# Binder edits against a SocA family protein from Weeksellaceae

Target, SocA family protein (Weeksellaceae): MKADKLLLTKYILYKFSVWYEESYGNSESNDLSVLKSLKLIFLLATVNSDKPNENLLDIGFKFVAMPYGPVETEIYDSYREKTITDIIDTNGINSSFLKSINYDEVLSHLSGEKKIIDNSLSILKSKNYYLILKSASYLVDLTHMFNSWKQNYKKALILGKYSFDIPNDDIKKDILYYSL

Starting binder, the first baseline: MDELTDEEEIAFADARFRDFVAAQPSPATLRRKIRAHLAEMRELPDSPYIRRLRERFQARLDELEAQ

The predicted pose of the binder on its target:
Amino acid sequence: MKADKLLLTKYILYKFSVWYEESYGNSESNDLSVLKSLKLIFLLATVNSDKPNENLLDIGFKFVAMPYGPVETEIYDSYREKTITDIIDTNGINSSFLKSINYDEVLSHLSGEKKIIDNSLSILKSKNYYLILKSASYLVDLTHMFNSWKQNYKKALILGKYSFDIPNDDIKKDILYYSL
Amino acid sequence: MDELTDEEEIAFADARFRDFVAAQPSPATLRRKIRAHLAEMRELPDSPYIRRLRERFQARLDELEAQ
Repeated sequence: MKADKLLLTKYILYKFSVWYEESYGNSESNDLSVLKSLKLIFLLATVNSDKPNENLLDIGFKFVAMPYGPVETEIYDSYREKTITDIIDTNGINSSFLKSINYDEVLSHLSGEKKIIDNSLSILKSKNYYLILKSASYLVDLTHMFNSWKQNYKKALILGKYSFDIPNDDIKKDILYYSL
Repeated sequence: MDELTDEEEIAFADARFRDFVAAQPSPATLRRKIRAHLAEMRELPDSPYIRRLRERFQARLDELEAQ
């Protein structure tokens, strides 16, 4: 994973941990597993996807259709290769480490990208503030509603493959589901 | 691209259900997880996928509770 994308990924996961803490009222632990975190990253990337340069797709987040929903490719590959175990592993995200980082300092050269993340998160929260408390299983089923996943996972099945790329244009055309 | 047919959505739901069941280490855990998931699914939009998935989970839950 490129260094700048890794920094943005850390920031996103940090913000999920903060959001969980705000919603639950106690932060000693959370249920932010790998699967749950990857679904939330996809849902975050759908925010303003139809508005150029105002979304995660336009700053380098790309997805594949996998059996359990859309998955960001570089994050998943780095997780499988165990090159990011300091921030996420089989036990979920490392909230303590993520909270120890000074993001104003480490993202000073990525202020535009940070602003996109902050705005996208604000909008996602406004659509469904309790989304962060939903189970990984719920989020899998929610993301299965998205045509961008359905169409491209169907292609994977036709070709006998485990996954298939989701073109950004497919996501940008989606009907969006955040439930309530 | 073309939307999935109802039959294709039902097939996805059946595959999802099988994977969910296979992932659980015991009938007691499976029962607990199904109850929790059905409760959460109530707010999800109606679709052939969601209807079939609820149906499969409810049937399995009924079977487990009859034991």

No laboratory measurements enter this page: the structures and the binding outcomes are all computational predictions.

## 1. F12Y + E40A + E43K

This variant edits helix 1 (F12Y) and helix 2 (E40A, E43K), and computed binding goes down sharply. In the baseline, F12 lies against the target's W149, Y153 and L157. E40 hydrogen-bonds to S135, both side chain and backbone, and touches Y138. E43 forms a salt bridge with K134, hydrogen-bonds to Y138 and the backbone of L180, and touches S179. The variant has no reliable predicted placement, so its new contacts can't be read. E43K probably sets a positive charge near the target's positive K134, but the three edits can't be separated. The baseline stays.

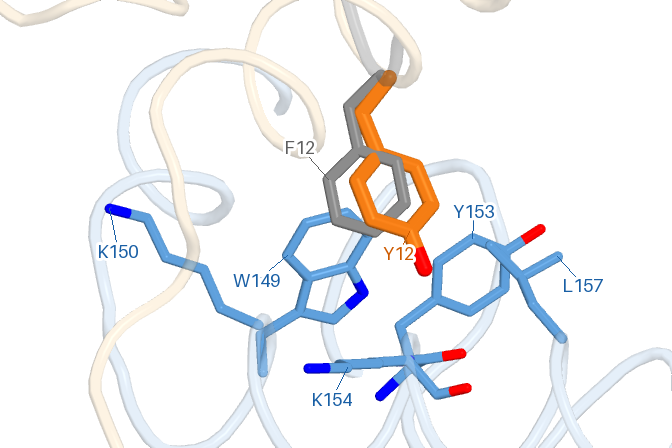
F12Y laid onto the baseline's pose, with the old side chain in gray, the new one in orange and the target's W149, K150, Y153, K154 and L157 in blue. Here and below, any dashes link polar atoms that lie close in one sampled model; the text goes by what most predictions agree on, which may be fewer bonds.

## 2. L4H + E9F + I50H

With edits in the N-terminal loop (L4H), helix 1 (E9F) and helix 3 (I50H), the variant is far less likely to bind, by the model. Before the change, L4 rests on the target's K150 and K154, E9 forms a salt bridge with K150, and I50 sits against M145. Afterwards the model can't place the binder with confidence. Phenylalanine has no charge to offer K150, which may be part of the problem, though no single edit can be blamed here. The baseline is unchanged.

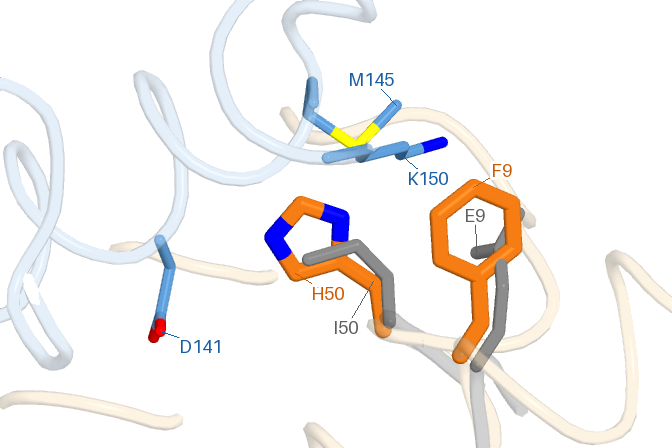
I50H and E9F laid onto the baseline's pose, near the target's D141, M145 and K150.

## 3. D19L

A single edit on helix 1, D19L, brings a large predicted gain. Both the old aspartate and the new leucine touch the target's Y68, so the partner stays the same while the chemistry changes. Leucine is nonpolar, and probably suits the ring of Y68 better than a charged side chain does. Elsewhere, the binder's P45 picks up a contact with the target's L180. This variant becomes the baseline.

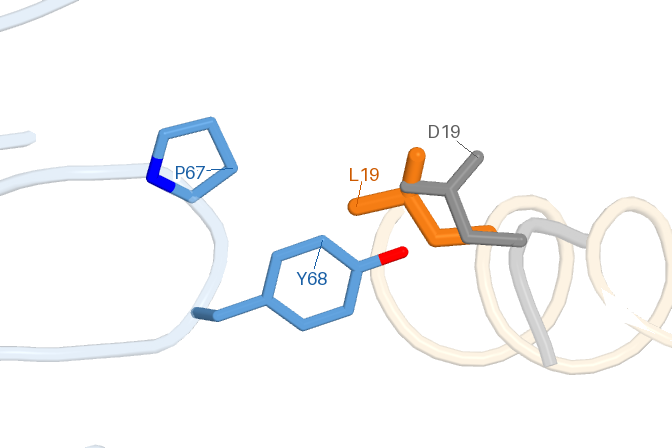
D19L beside the target's P67 and Y68.

## 4. M41R

M41R, on helix 2, causes a large predicted loss. M41 has no lasting contact with the target in the baseline. The new R41 lies against the target's Y138 and forms a salt bridge with D141, which looks like an improvement on paper. The listed contacts don't explain the drop, and the variant is a reminder that an added salt bridge doesn't guarantee better predicted binding. The baseline stays as it was.

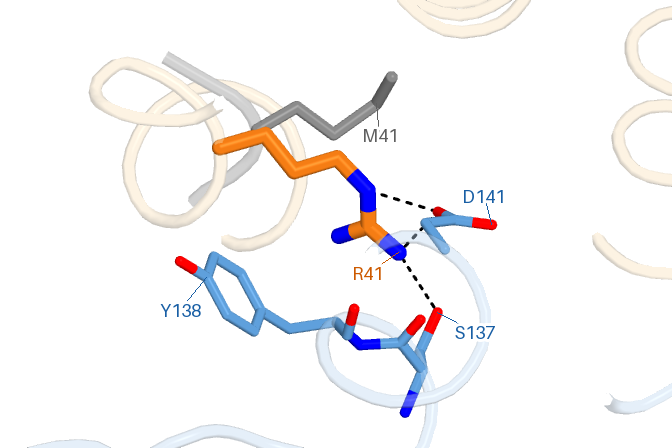
M41R beside the target's S137, Y138 and D141.

## 5. E40F

Here the modelled interface deteriorates badly after one edit on helix 2, E40F. The baseline's E40 hydrogen-bonds to the side chain and backbone of the target's S135 and also touches Y138. With phenylalanine there, no trustworthy placement emerges. A likely reason is that phenylalanine's side chain can't form hydrogen bonds, so it can't replace glutamate's links to S135. Because E40F is the only edit, the loss belongs to it. The baseline is kept.

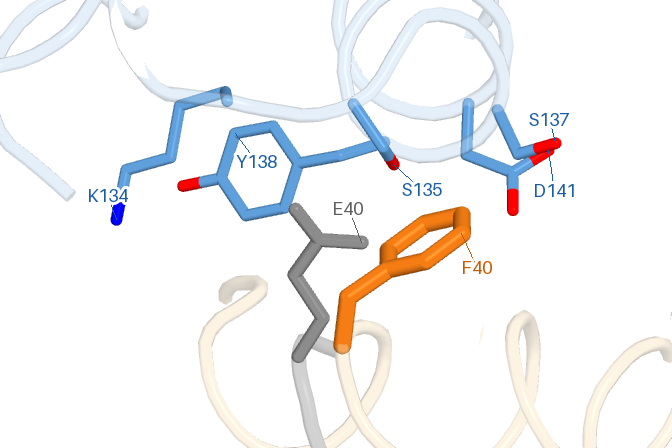
E40F beside the target's K134, S135, S137, Y138 and D141.

## 6. R16F + E43Q + Y49Q

Three edits, on helix 1 (R16F), helix 2 (E43Q) and helix 3 (Y49Q), give a large predicted loss. In the baseline, R16 hydrogen-bonds to the side chain and backbone of the target's S137, touches V140 and forms a salt bridge with D141. E43 pairs with K134, while Y49 hydrogen-bonds to and rests against D141 and H144. The variant's placement is too uncertain to show what replaces these contacts. Glutamine lacks tyrosine's aromatic ring, which may matter at position 49, but the edits aren't isolated. The baseline doesn't change.

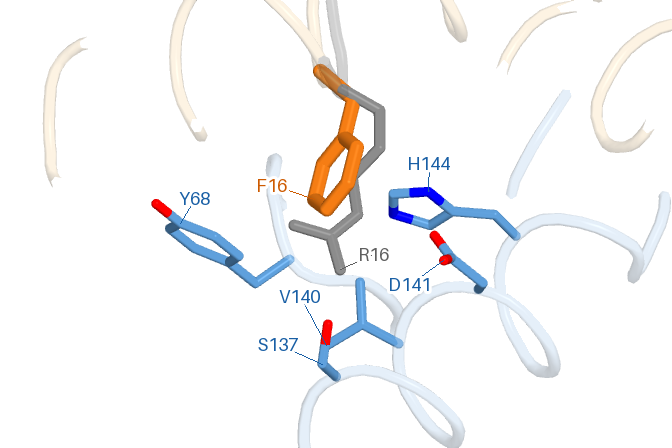
R16F laid onto the baseline's pose, near the target's Y68, S137, V140, D141 and H144.

## 7. D2P + E40S

D2P in the N-terminal loop and E40S on helix 2 together bring a plain predicted loss. The backbone of D2 hydrogen-bonds to the target's N147 and Q151; P2 keeps only the Q151 link. At position 40, glutamate's hydrogen bonds to S135 disappear, and S40 merely grazes Y138. Serine is much shorter than glutamate and may not reach S135, although D2P could also contribute. The baseline remains in place.

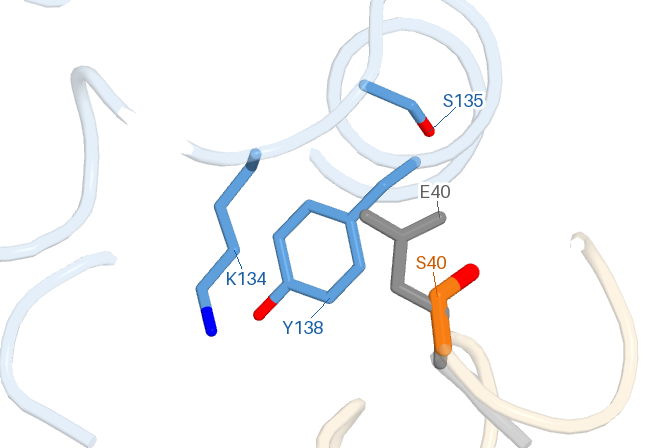
E40S beside the target's K134, S135 and Y138.

## 8. M1N + R16Y

For M1N at the start of the chain plus R16Y on helix 1, computed binding is about level with the baseline. M1 lies against the target's N147 and K173, whereas N1 only brushes N147 and Q151. R16 gives up its hydrogen bonds to S137 and its salt bridge with D141; Y16 instead rests on Y68, V140 and H144. Nearby, the binder's H37 loses a hydrogen bond to S137 and Y49 loses its contacts with D141, while L44 gains one there. Tyrosine's aromatic contacts may offset the lost polar ones. The baseline is retained.

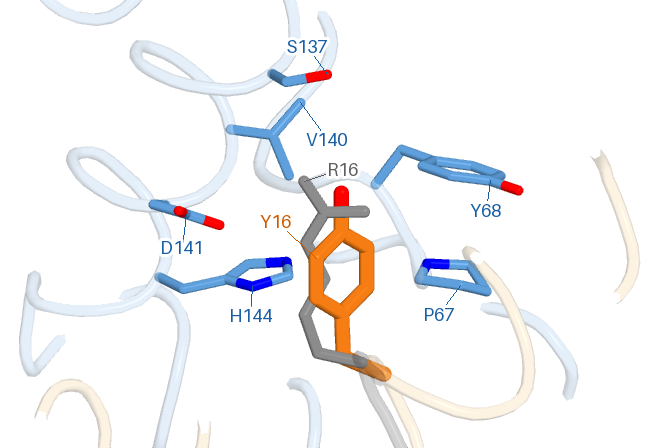
R16Y beside the target's P67, Y68, S137, V140, D141 and H144.

## 9. E3S + E9Q + R16I

The variant with E3S in the N-terminal loop and E9Q and R16I on helix 1 is much less likely to bind, by the model. In the baseline, E3 has only slight contact with the target's N147 and Q151, E9 forms a salt bridge with K150, and R16 holds S137, V140 and D141. No dependable placement is found for the variant. Glutamine is close to glutamate in size but uncharged, so losing the charge opposite K150 may hurt; the other two edits could matter as well. The baseline carries on.

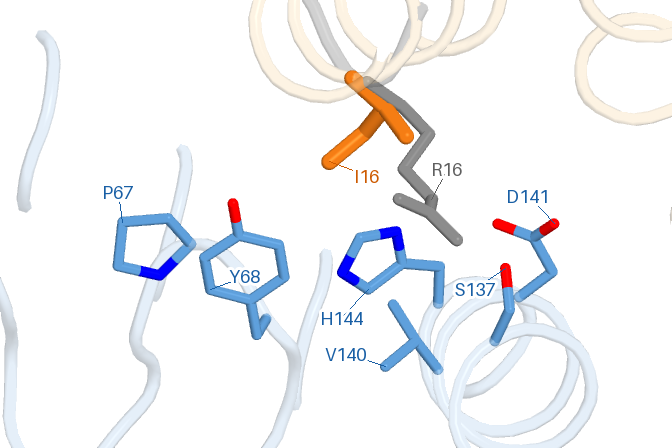
R16I laid onto the baseline's pose, near the target's P67, Y68, S137, V140, D141 and H144.

## 10. R16Y + P45E + S47T

R16Y on helix 1, with P45E and S47T in the loop between helices 2 and 3, leaves the predicted outcome roughly unchanged. Y16 again trades the target's S137 and D141 for contacts with Y68, V140 and H144. P45 sits against M145 and L180, but E45 just grazes M145 and Y178. Residue 47 skims M145 before and after. The binder's E3 gains Y177 and L44 gains D141, while H37 loses its hydrogen bond to S137 and Y49 loses D141. Gains and losses may simply balance. The baseline is not replaced.

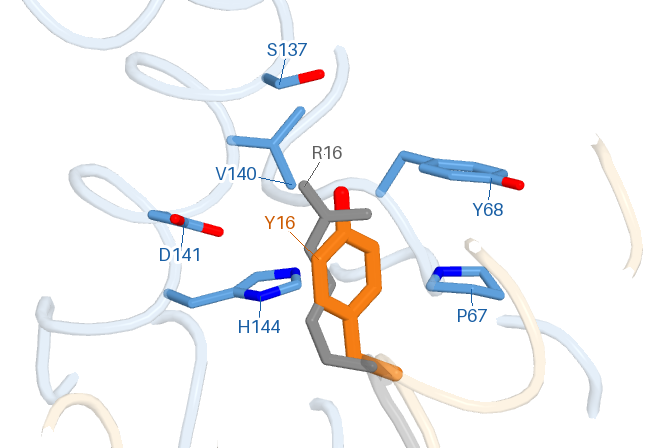
R16Y beside the target's P67, Y68, S137, V140, D141 and H144.

## 11. E43G + I50V

With E43G on helix 2 and I50V on helix 3, the modelled interface improves plainly. E43's salt bridge with the target's K134 is gone, and G43 makes only slight contact with Y138. At position 50, isoleucine's marginal touch on M145 becomes a firmer contact with valine. That nonpolar pairing may help, but the two edits aren't tested apart. The result does suggest that the K134 salt bridge can be given up in this setting. This variant is the new baseline.

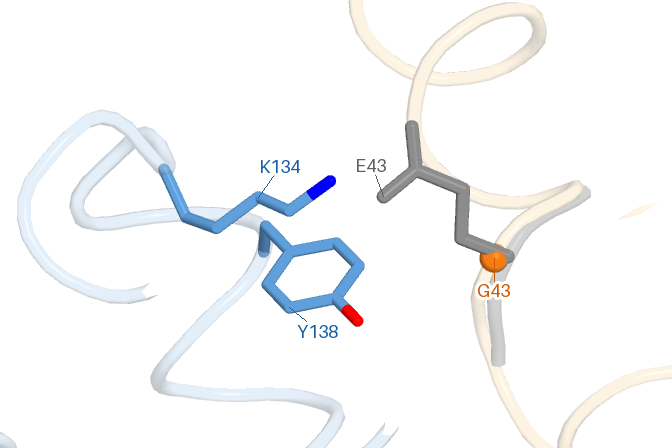
E43G beside the target's K134 and Y138.

## 12. M1N + E9W

M1N at the chain's start and E9W on helix 1 produce a large predicted loss. M1 only skims the target's Q151 and K154 in this baseline, while E9 forms its salt bridge with K150. The model finds no credible placement once both are changed. Tryptophan is large and uncharged, so it can't supply the negative charge that faces K150, a plausible reason for the drop. M1N's share remains unknown. The baseline holds.

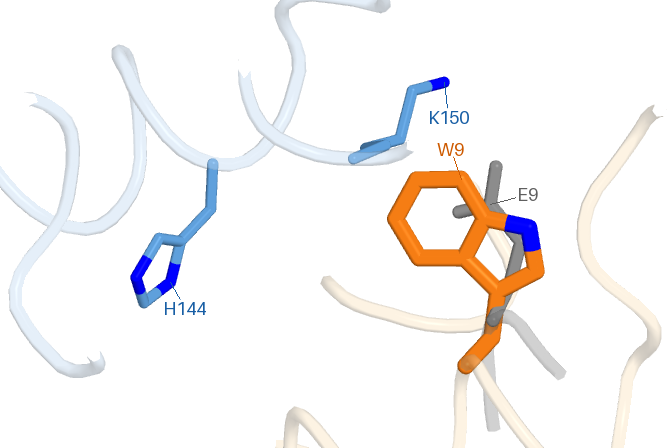
E9W beside the target's H144 and K150.

## 13. L4F + Y49I

L4F in the N-terminal loop and Y49I on helix 3 lead to a plain predicted loss. F4 extends L4's contact with the target's K150 to N147 and Q151. I49 touches H144, M145 and K150, but loses tyrosine's hydrogen bonds to D141 and H144. Other binder residues shift too: R16 gains H144, L19 gains P67 and P45 gains L142, while D2 loses its backbone hydrogen bond to Q151 and F12 loses Y153 and L157. Isoleucine's side chain can't hydrogen-bond, which may account for some of the loss. The baseline stays put.

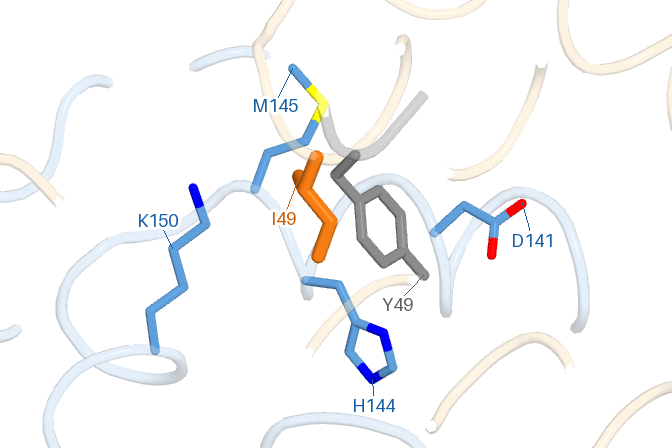
Y49I beside the target's D141, H144, M145 and K150.

## 14. F12M + E40Y + L53R

Edits on helix 1 (F12M), helix 2 (E40Y) and helix 3 (L53R) send computed binding sharply down. In the baseline, F12 rests among the target's W149, K150, Y153, K154 and L157. E40 hydrogen-bonds to S135 and also touches K134 and Y138, whereas L53 has little more than a brush with D141. The variant yields no placement worth interpreting. Methionine is nonpolar like phenylalanine but has no aromatic ring, which may weaken the contact with W149 and Y153. That remains one possibility among three edits. The baseline is unaltered.

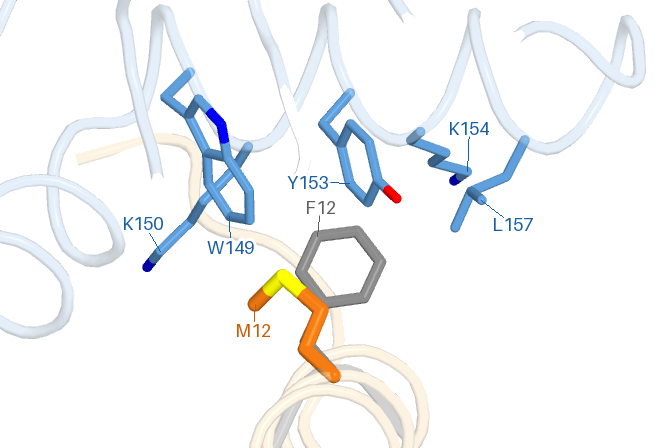
F12M laid onto the baseline's pose, near the target's W149, K150, Y153, K154 and L157.

## 15. E9L

E9L, alone on helix 1, causes a large predicted loss. The leucine still lies against the target's K150, and the binder's L4 even gains a contact with K154. What disappears is the salt bridge between E9 and K150. Since nothing else is edited, this variant ties the loss to position 9, and the missing negative charge is the likeliest reason. The baseline is kept.

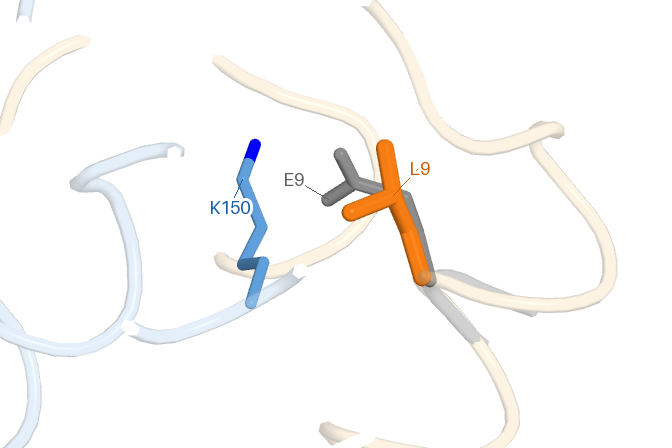
E9L beside the target's K150.

## 16. E9L + R16Y + F20H

All three edits fall on helix 1, and the variant is far less likely to bind, by the model. The baseline's E9 pairs with the target's K150, R16 holds S137, V140 and D141, and F20 just grazes S137. The variant's position on the target can't be predicted with confidence. E9L brings a large predicted loss by itself, so removing that charge may be enough to explain the result; any effect of F20H is unresolved. The baseline persists.

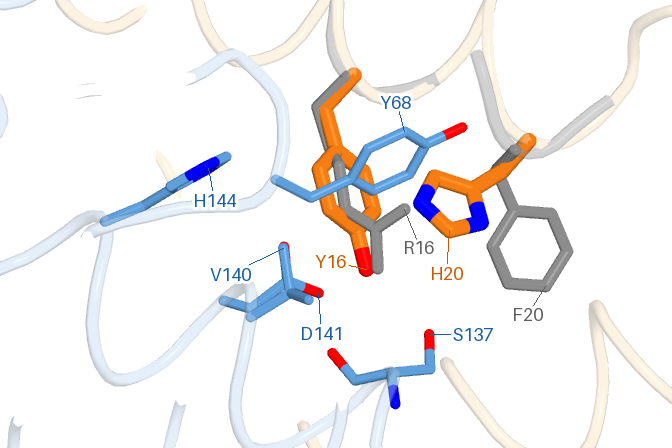
R16Y and F20H laid onto the baseline's pose, near the target's Y68, S137, V140, D141 and H144.

## 17. D2S + L4V + F57L

This variant combines D2S and L4V in the N-terminal loop with F57L on helix 3, for a plain predicted gain. D2's backbone hydrogen bonds to the target's N147 and Q151 give way to light touches from S2 on Q151 and K154. V4 keeps L4's contact with K150 and adds Q151. Residue 57 has no lasting target contact in either version. E9 now rests against K150 as well as forming its salt bridge, which may help, but the contacts don't show which edit matters most. The variant takes over as the baseline.

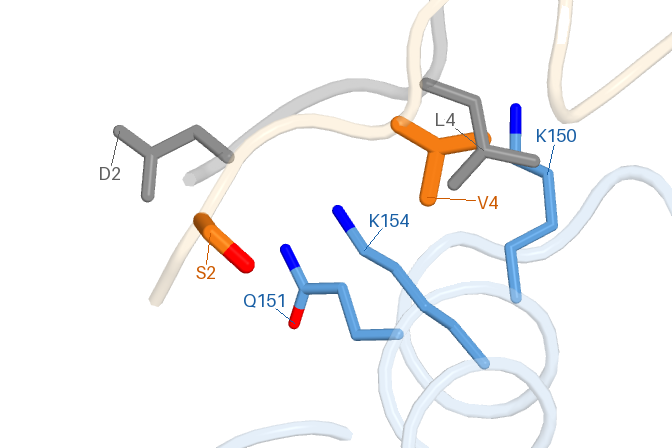
L4V and D2S beside the target's K150, Q151 and K154.

## 18. E40D

One edit on helix 2, E40D, gives a plain predicted loss. D40 still touches the target's Y138 and hydrogen-bonds to the side chain of S135, but the bond to the S135 backbone is lost. Aspartate has the same charge as glutamate and a shorter side chain, so length probably matters here as well as charge. The baseline is not displaced.

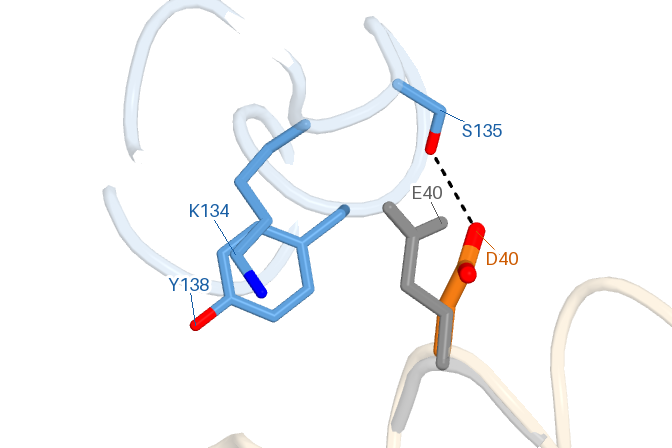
E40D beside the target's K134, S135 and Y138.

## Final design and what this target wants

The overall best is the variant from trial 17, which carries D2S, L4V, D19L, E43G, I50V and F57L relative to the start. Its predicted gain over the starting binder is large.

Final binder: MSEVTDEEEIAFADARFRLFVAAQPSPATLRRKIRAHLAEMRGLPDSPYVRRLRERLQARLDELEAQ

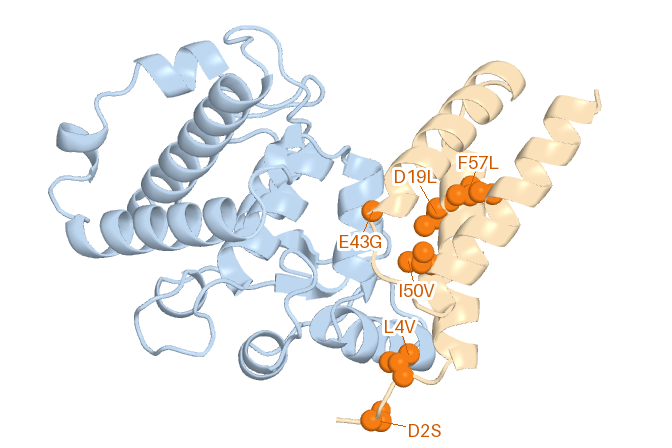
The whole final complex, with the target in pale blue, the binder in pale orange and the side chains that differ from the start as orange spheres.

The predictions most clearly favor glutamate at binder positions 9 and 40. At 9, a negative charge faces the target's K150, and leucine alone is costly. At 40, glutamate bonds to S135; phenylalanine and the shorter aspartate each lose ground alone. Position 19 favors nonpolar leucine against Y68.

Other lessons are less certain because edits came together. Aromatic residues look suited to position 12, near W149 and Y153, and to position 49, near D141 and H144, where tyrosine also hydrogen-bonds. Position 16 seems to accept arginine or tyrosine, while phenylalanine and isoleucine appear only in losing combinations. Small nonpolar valine fits the gains at position 4, by K150 and Q151, and at position 50, by M145. Glutamate at 43 seems dispensable.

The predictions advise against removing the charge at 9, shortening or replacing glutamate at 40, or adding arginine at 41, even though that arginine gains contacts.